# Antibody changes against a DUF4177 domain-containing protein

Target, a DUF4177 domain-containing protein from Desulfobulbales: MKIIIGIFQNKEEVTKFHKYRMLDISSLTEVGPFFSKNQALSWMKELHSQIDNSEVAYIPENGDSKLKWYGFTFEE

Starting antibody Fv, with heavy (HC) and light (LC) chains each numbered sequentially: VH: EVQLQQSGAELVRPGASVKLSCTASGFILTSFSMHWVKQRPEQGLEWIGRINMSTGFIRYAPKFQDKATITADTSSNTAYLQLSSLTSEDTAVYYCTRVEFLDDELRIYWGQGTTLTVSS VL: DIQMTQTTSSLSASLGDRVTISCRASQDILVLLNWYQQKPDGTVKLLIYYADNLRSGVPSRFSGSGSGTDYSLTISNLEQEDIATYFCQQILSKTETFGGGTKVEIK

This is the structural model for those sequences.
Amino acid sequence: MKIIIGIFQNKEEVTKFHKYRMLDISSLTEVGPFFSKNQALSWMKELHSQIDNSEVAYIPENGDSKLKWYGFTFEE
Amino acid sequence: EVQLQQSGAELVRPGASVKLSCTASGFILTSFSMHWVKQRPEQGLEWIGRINMSTGFIRYAPKFQDKATITADTSSNTAYLQLSSLTSEDTAVYYCTRVEFLDDELRIYWGQGTTLTVSS
Amino acid sequence: DIQMTQTTSSLSASLGDRVTISCRASQDILVLLNWYQQKPDGTVKLLIYYADNLRSGVPSRFSGSGSGTDYSLTISNLEQEDIATYFCQQILSKTETFGGGTKVEIK
Repeated sequence: MKIIIGIFQNKEEVTKFHKYRMLDISSLTEVGPFFSKNQALSWMKELHSQIDNSEVAYIPENGDSKLKWYGFTFEE
Repeated sequence: EVQLQQSGAELVRPGASVKLSCTASGFILTSFSMHWVKQRPEQGLEWIGRINMSTGFIRYAPKFQDKATITADTSSNTAYLQLSSLTSEDTAVYYCTRVEFLDDELRIYWGQGTTLTVSS
Repeated sequence: DIQMTQTTSSLSASLGDRVTISCRASQDILVLLNWYQQKPDGTVKLLIYYADNLRSGVPSRFSGSGSGTDYSLTISNLEQEDIATYFCQQILSKTETFGGGTKVEIK
């Protein structure tokens, strides 16, 4: 079982991503809110370093400074 | 203000083991990890591994997995690096670092370094 | 493992110059890259984290940029105290790796 990790601002990003990767939506776990992209990145880095069978798979290129950040995991 | 104090220089013989220490001092407000880094002039900086001081989770670089053992005493905020079966390739300066995220900032502090010399 | 390459191992520049140091990753590191300064006495400090975030207390003449595999550190107005070796580090993978370093000297 592989843990797929990402960060996001809008739930539409997660919906689009899980379909693209053919992930089981029922395995979704969300974490947050984070007040900045850097806080979310720091959470993601720590989680990734602690789980041997894991992949950092999604970081948005763009961000809206007016929105909060979240993390997600899926099982693959 | 956080400071890292590393143990003093070591001169050891090949085949021996050595245990280096790194103590975080100052006011500590959050969980953090301690990392070890090896530096030789011709090889630059090599990451050895890390320990999460809150959970005890440890990760090693593959190159160091059979050479290094990282441990910690969380009550004294001290991390240790034990190096076994020493050879001349282990002669280096060893740095510890403290890594934390606080006040919306990634903070990485470096110790002063410990010189290890392996000599017959 | 992700290899980090700083192709320039040493450079000389005049006081006041704009200096740019390059770092290339063997694969996309998703802006998870730090820059460090090591002074001649061995003292090491974090300058930039996550590619372009200036660590508090670091002079504003330092800046970072880049994405994907290509990153750079810029010193906009070189000062005597900036004589040092500069290292990049990727922190995306579980095994973190450093670039080979770029030594900056005053001409």

All structures and outcomes here are computed predictions, and real binding may differ.

## Candidate 1: LC V31->I

Problem: After LC V31->I in CDR-L1, does predicted binding go down?

Solution: No, it stays level. V31 has no steady target contact, and the longer isoleucine only grazes target K37 and L41, apparently too lightly to matter. The starting design remains the running best.

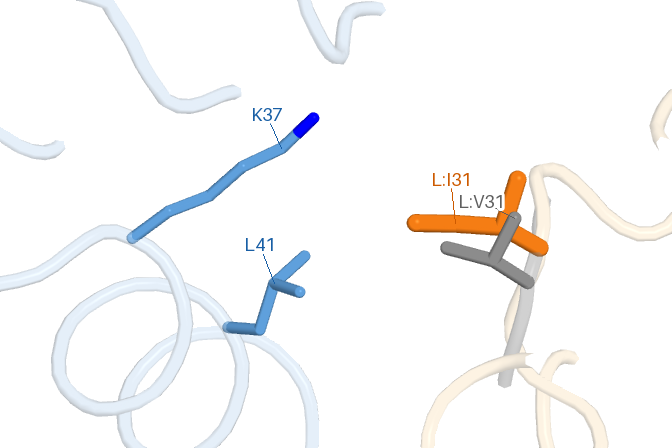
LC V31->I beside target K37 and L41, with the old side chain gray, the new one orange and target residues blue. These views use one predicted model apiece and draw its polar contacts as dashes; the text counts only contacts that most of the models share.

## Candidate 2: LC K94->R

Problem: What is the predicted outcome of LC K94->R in CDR-L3?

Solution: A reduction, so K94 stays. Lysine packs against target H48 and D52 and hydrogen-bonds to S54 and the backbone of I51, D52 and S54. Arginine keeps much of this and adds bonds to H48, so the contacts do not explain the loss.

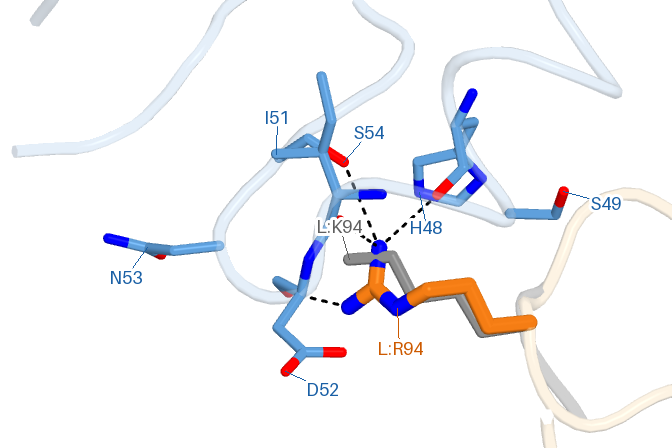
LC K94->R with target H48, S49 and I51 through S54.

## Candidate 3: HC N52->S

Problem: Could HC N52->S in CDR-H2 boost predicted binding?

Solution: Yes, it does, and this becomes the running best. Asparagine hydrogen-bonds to target E46, whereas serine makes no steady contact. An unfavorable approach between the positive HC R50 and target K45 also disappears, but it does so in candidate 2 too, leaving the cause unclear.

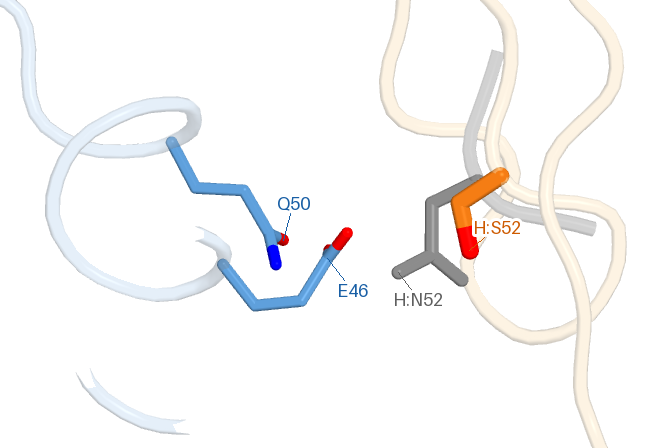
HC N52->S with target E46 and Q50.

## Candidate 4: LC L32->M and LC L92->F

Problem: With LC L32->M in CDR-L1 and LC L92->F in CDR-L3, is binding predicted to be tighter or looser than for the running best?

Solution: Tighter, and both changes carry forward. L32 only brushes target L41 and M44, while flexible methionine packs against both and K45. F92 retains leucine's packing on target V56 and backbone bond to H48, and LC K94 picks up a bond to the target S54 backbone. Fuller hydrophobic packing may help, but neither change is tested alone.

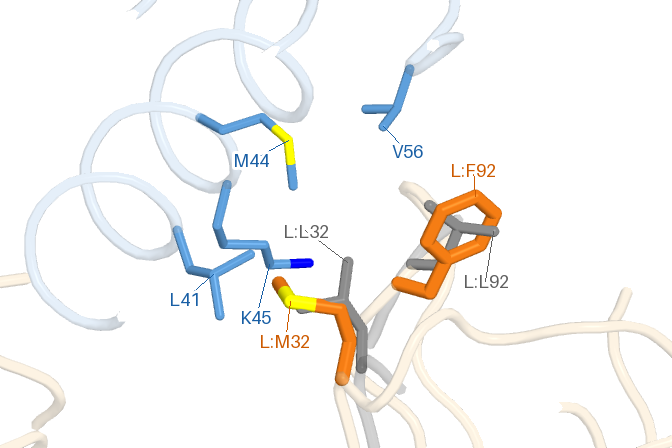
LC L32->M and L92->F with target L41, M44, K45 and V56.

## Candidate 5: LC N53->K and LC S93->T

Problem: After LC N53->K in CDR-L2 and LC S93->T in CDR-L3, does modelled binding fall?

Solution: Yes, sharply, and both are discarded. K53 barely reaches target N38, losing asparagine's hydrogen bond, while T93 keeps serine's backbone bond to target K45. HC D104 gains a bond to target N38, but LC M32 loses target L41 and LC Y50 loses its bond to target S42. Disturbing this helical patch may be costly, though neither change can be blamed alone.

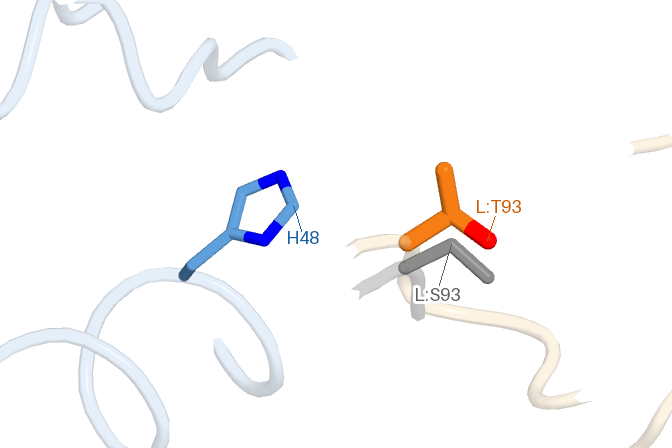
LC S93->T with target H48.

## Candidate 6: LC K94->N

Problem: What does LC K94->N do to predicted binding?

Solution: It reduces it, so K94 stays. The shorter asparagine packs and hydrogen-bonds at target H48, giving up lysine's bonds to I51, D52 and S54. Like arginine, it puts a branched polar group against H48, which may fit poorly.

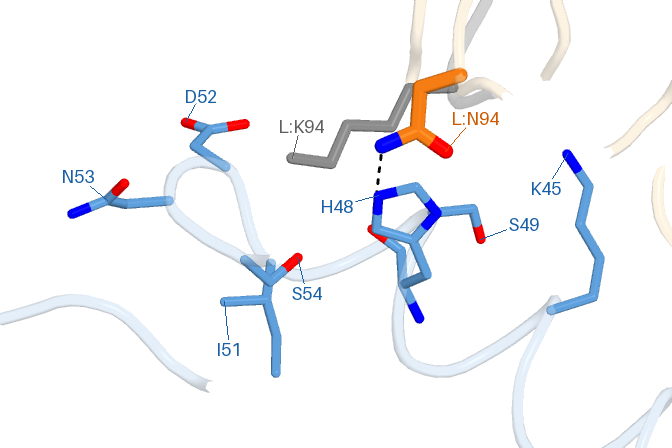
LC K94->N with target K45, H48, S49 and I51 through S54.

## Candidate 7: LC L30->M

Problem: Could LC L30->M in CDR-L1 strengthen modelled binding?

Solution: No, it likely stays level, and the change is not kept. Leucine and methionine both pack against target I59, apparently offering similar hydrophobic cover.

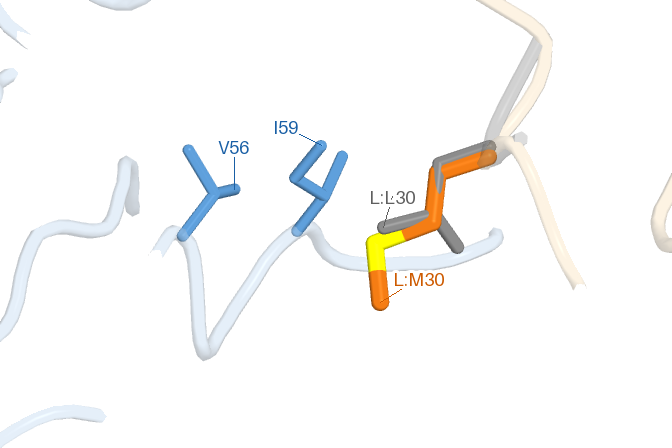
LC L30->M with target V56 and I59.

## Candidate 8: HC R59->N

Problem: Is the HC R59->N variant, in CDR-H2, expected to bind more tightly or more loosely than the running best?

Solution: Neither, so R59 stays. Asparagine preserves the hydrogen bond to the target S49 backbone but loses the salt bridge to D52, and LC K94 loses its bond to the target S54 backbone. That salt bridge seems dispensable, perhaps because water competes for both charges.

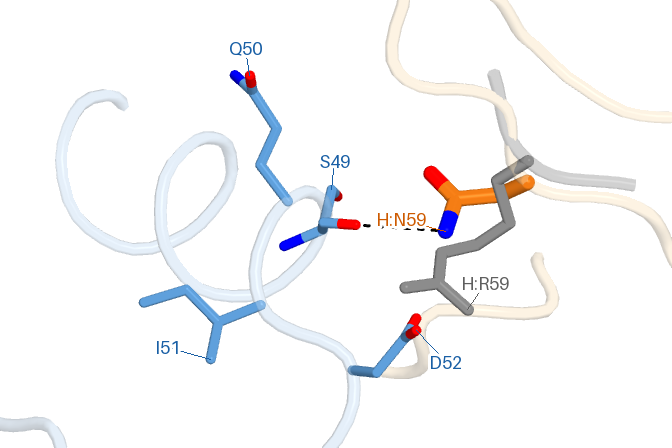
HC R59->N with target S49, Q50, I51 and D52.

## Candidate 9: LC L30->Y

Problem: After LC L30->Y, does predicted binding drop?

Solution: No, it rises, giving a new running best. Tyrosine packs against target I59 just as leucine does. Its broad ring may cover that hydrophobic side chain better than leucine or methionine, though no new partner appears.

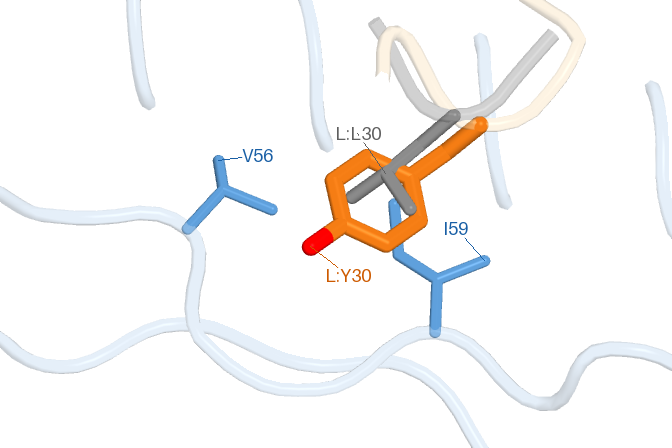
LC L30->Y with target V56 and I59.

## Candidate 10: LC I91->Q

Problem: What is the computed outcome of LC I91->Q in CDR-L3?

Solution: No meaningful shift, so I91 stays. Both residues hydrogen-bond to target K45 through their own backbone, which plausibly explains why a polar side chain can replace a hydrophobic one.

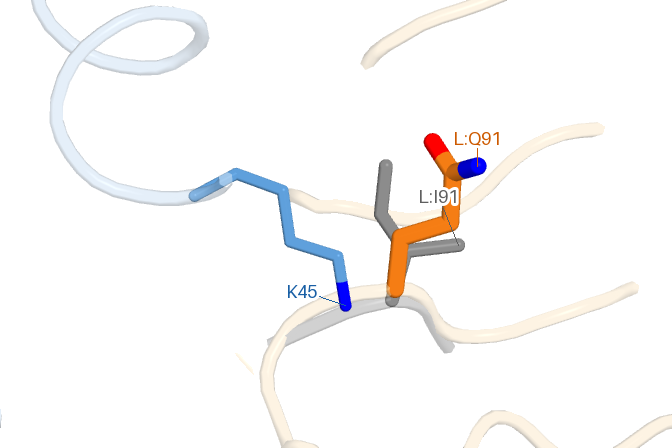
LC I91->Q with target K45.

## Candidate 11: LC K94->A

Problem: Could LC K94->A improve predicted binding?

Solution: No, it stays about level, and K94 is retained. Alanine loses lysine's hydrogen bonds and only skims target K45 and H48. Meanwhile, HC R50 packs on target S49, and HC R59 bonds to the target H48 and I51 backbone. These neighbors may compensate in a way they do not with arginine or asparagine.

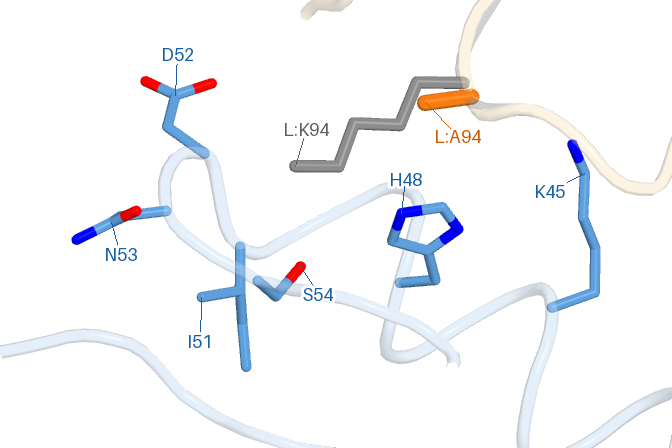
LC K94->A with target K45, H48 and I51 through S54.

## Candidate 12: LC Y50->S

Problem: Does LC Y50->S in CDR-L2 make modelled binding tighter or looser?

Solution: Much looser, so Y50 stays. Tyrosine packs against target N38 and L41 and hydrogen-bonds to S42. Serine only bonds to N38, and LC M32 also loses its packing on target L41. Removing the ring probably leaves this helix face poorly covered.

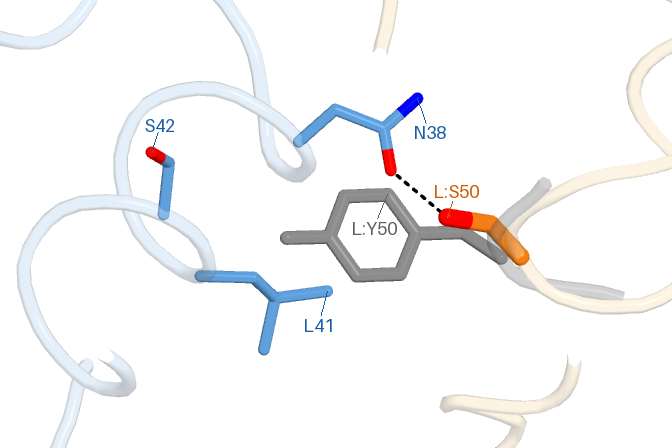
LC Y50->S with target N38, L41 and S42.

## Candidate 13: LC Y50->R

Problem: After LC Y50->R, does predicted binding go down?

Solution: Yes, greatly, and the change is dropped. Arginine still packs on target L41 and bonds to S42, and it trades packing on N38 for hydrogen bonds. A flexible, charged chain beside hydrophobic L41 seems a poor substitute for a ring.

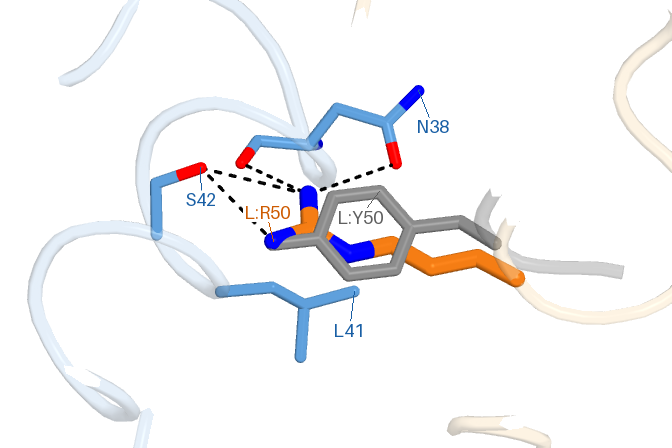
LC Y50->R with target N38, L41 and S42.

## Candidate 14: LC Y50->L

Problem: What is the expected binding outcome of LC Y50->L?

Solution: A reduction, so Y50 stays. Leucine packs on target N38 but loses L41 and S42. LC M32 also loses target L41, and LC N53 loses its bond to target N38. Hydrophobicity alone appears insufficient.

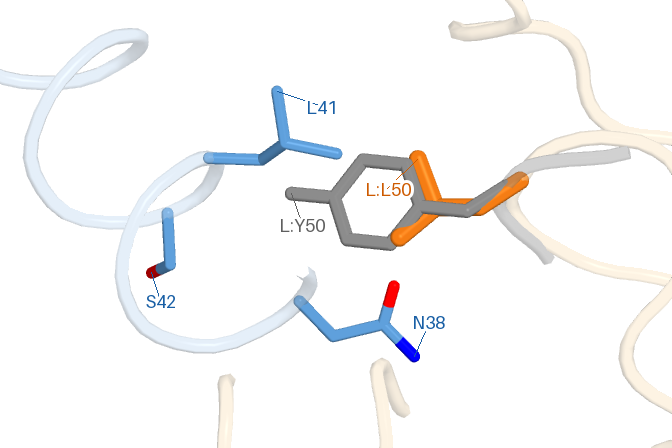
LC Y50->L with target N38, L41 and S42.

## Candidate 15: LC Y50->W

Problem: Could LC Y50->W boost computed binding?

Solution: No, it lowers it steeply, and the change is discarded. Tryptophan packs against target N38, L41 and S42, but the hydrogen bond to S42 goes, as does the one from LC N53 to target N38. The double ring may be too bulky here.

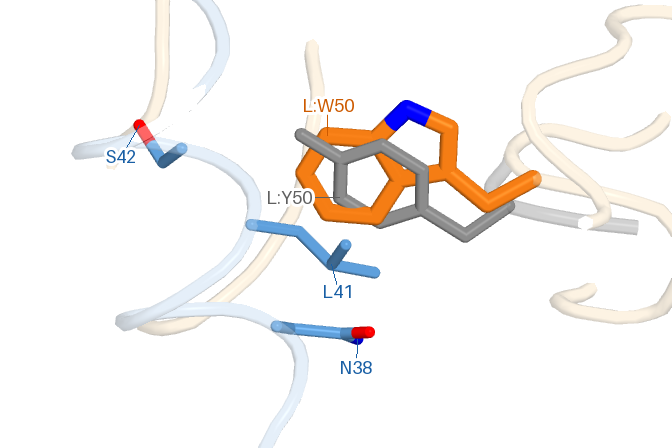
LC Y50->W with target N38, L41 and S42.

## Candidate 16: LC Y50->H

Problem: Is the LC Y50->H variant predicted to bind more tightly or more loosely than the running best?

Solution: It does about as well, and Y50 is retained. Histidine keeps the packing on target N38 and L41 and hydrogen-bonds to N38 instead of S42. This suggests that a single aromatic ring with a polar group matters more than the particular bond.

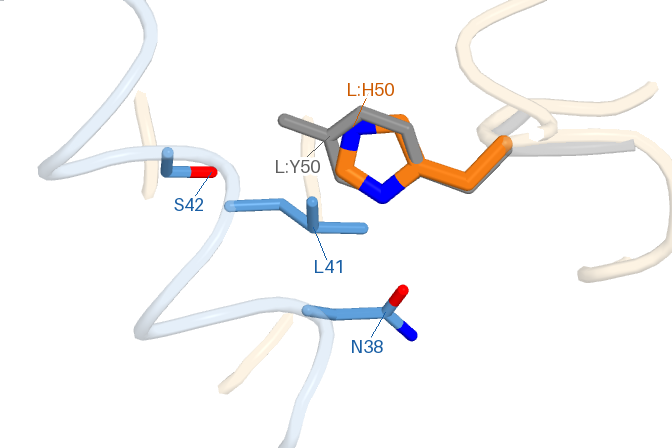
LC Y50->H with target N38, L41 and S42.

## Candidate 17: LC E96->W

Problem: After LC E96->W in CDR-L3, does predicted binding decline?

Solution: Yes, severely, so E96 stays. Glutamate forms a salt bridge with target K45. With tryptophan, the complex cannot be modelled reliably, so its contacts are unknown. Lost charge pairing, added bulk or both could be responsible.

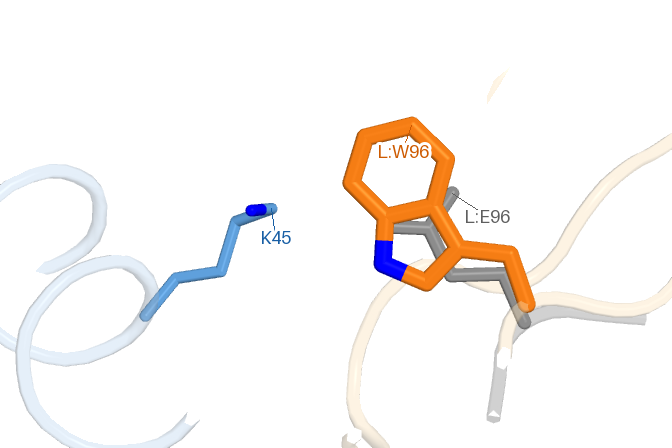
LC E96->W with target K45.

## The overall best design

Candidate 9 is best, carrying HC N52->S and LC L30->Y, L32->M and L92->F. It is predicted to bind far better than the start, with a confidently modelled interface.

Final sequence: VH: EVQLQQSGAELVRPGASVKLSCTASGFILTSFSMHWVKQRPEQGLEWIGRISMSTGFIRYAPKFQDKATITADTSSNTAYLQLSSLTSEDTAVYYCTRVEFLDDELRIYWGQGTTLTVSS VL: DIQMTQTTSSLSASLGDRVTISCRASQDIYVMLNWYQQKPDGTVKLLIYYADNLRSGVPSRFSGSGSGTDYSLTISNLEQEDIATYFCQQIFSKTETFGGGTKVEIK

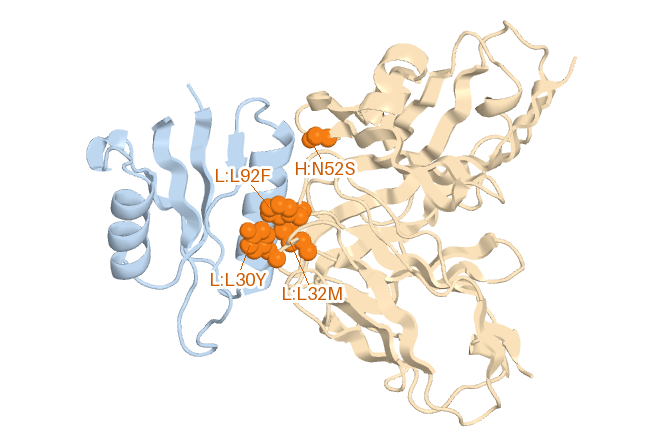
The final complex, with the target pale blue, the binder pale orange and side chains that differ from the start as orange spheres.

## What this target wants

The predictions favor close coverage of the target helix from N38 to Q50. LC 50 prefers a single polar aromatic ring, tyrosine or histidine, against target N38 and L41, with LC N53 alongside. LC E96 supplies a negative partner for target K45, which also bonds to the backbone of LC 91 and 93.

On hydrophobic surfaces, they favor LC Y30 against target I59, and the combination of LC M32 against target L41 and M44 with LC F92 against target V56. HC 52 does better with small serine than asparagine. HC R50 pairs with target E46, HC F57 packs on target Q50, and HC F101 covers target N38, Q39 and S42, though these positions are untested.

LC 31, LC 91 and HC 59 tolerate the changes tried, and LC 94 accepts lysine or alanine. The predictions disfavor arginine or asparagine at LC 94, serine, arginine, leucine or tryptophan at LC 50, tryptophan at LC 96, and LC K53 combined with T93. Extra hydrogen bonds alone do not ensure better predicted binding.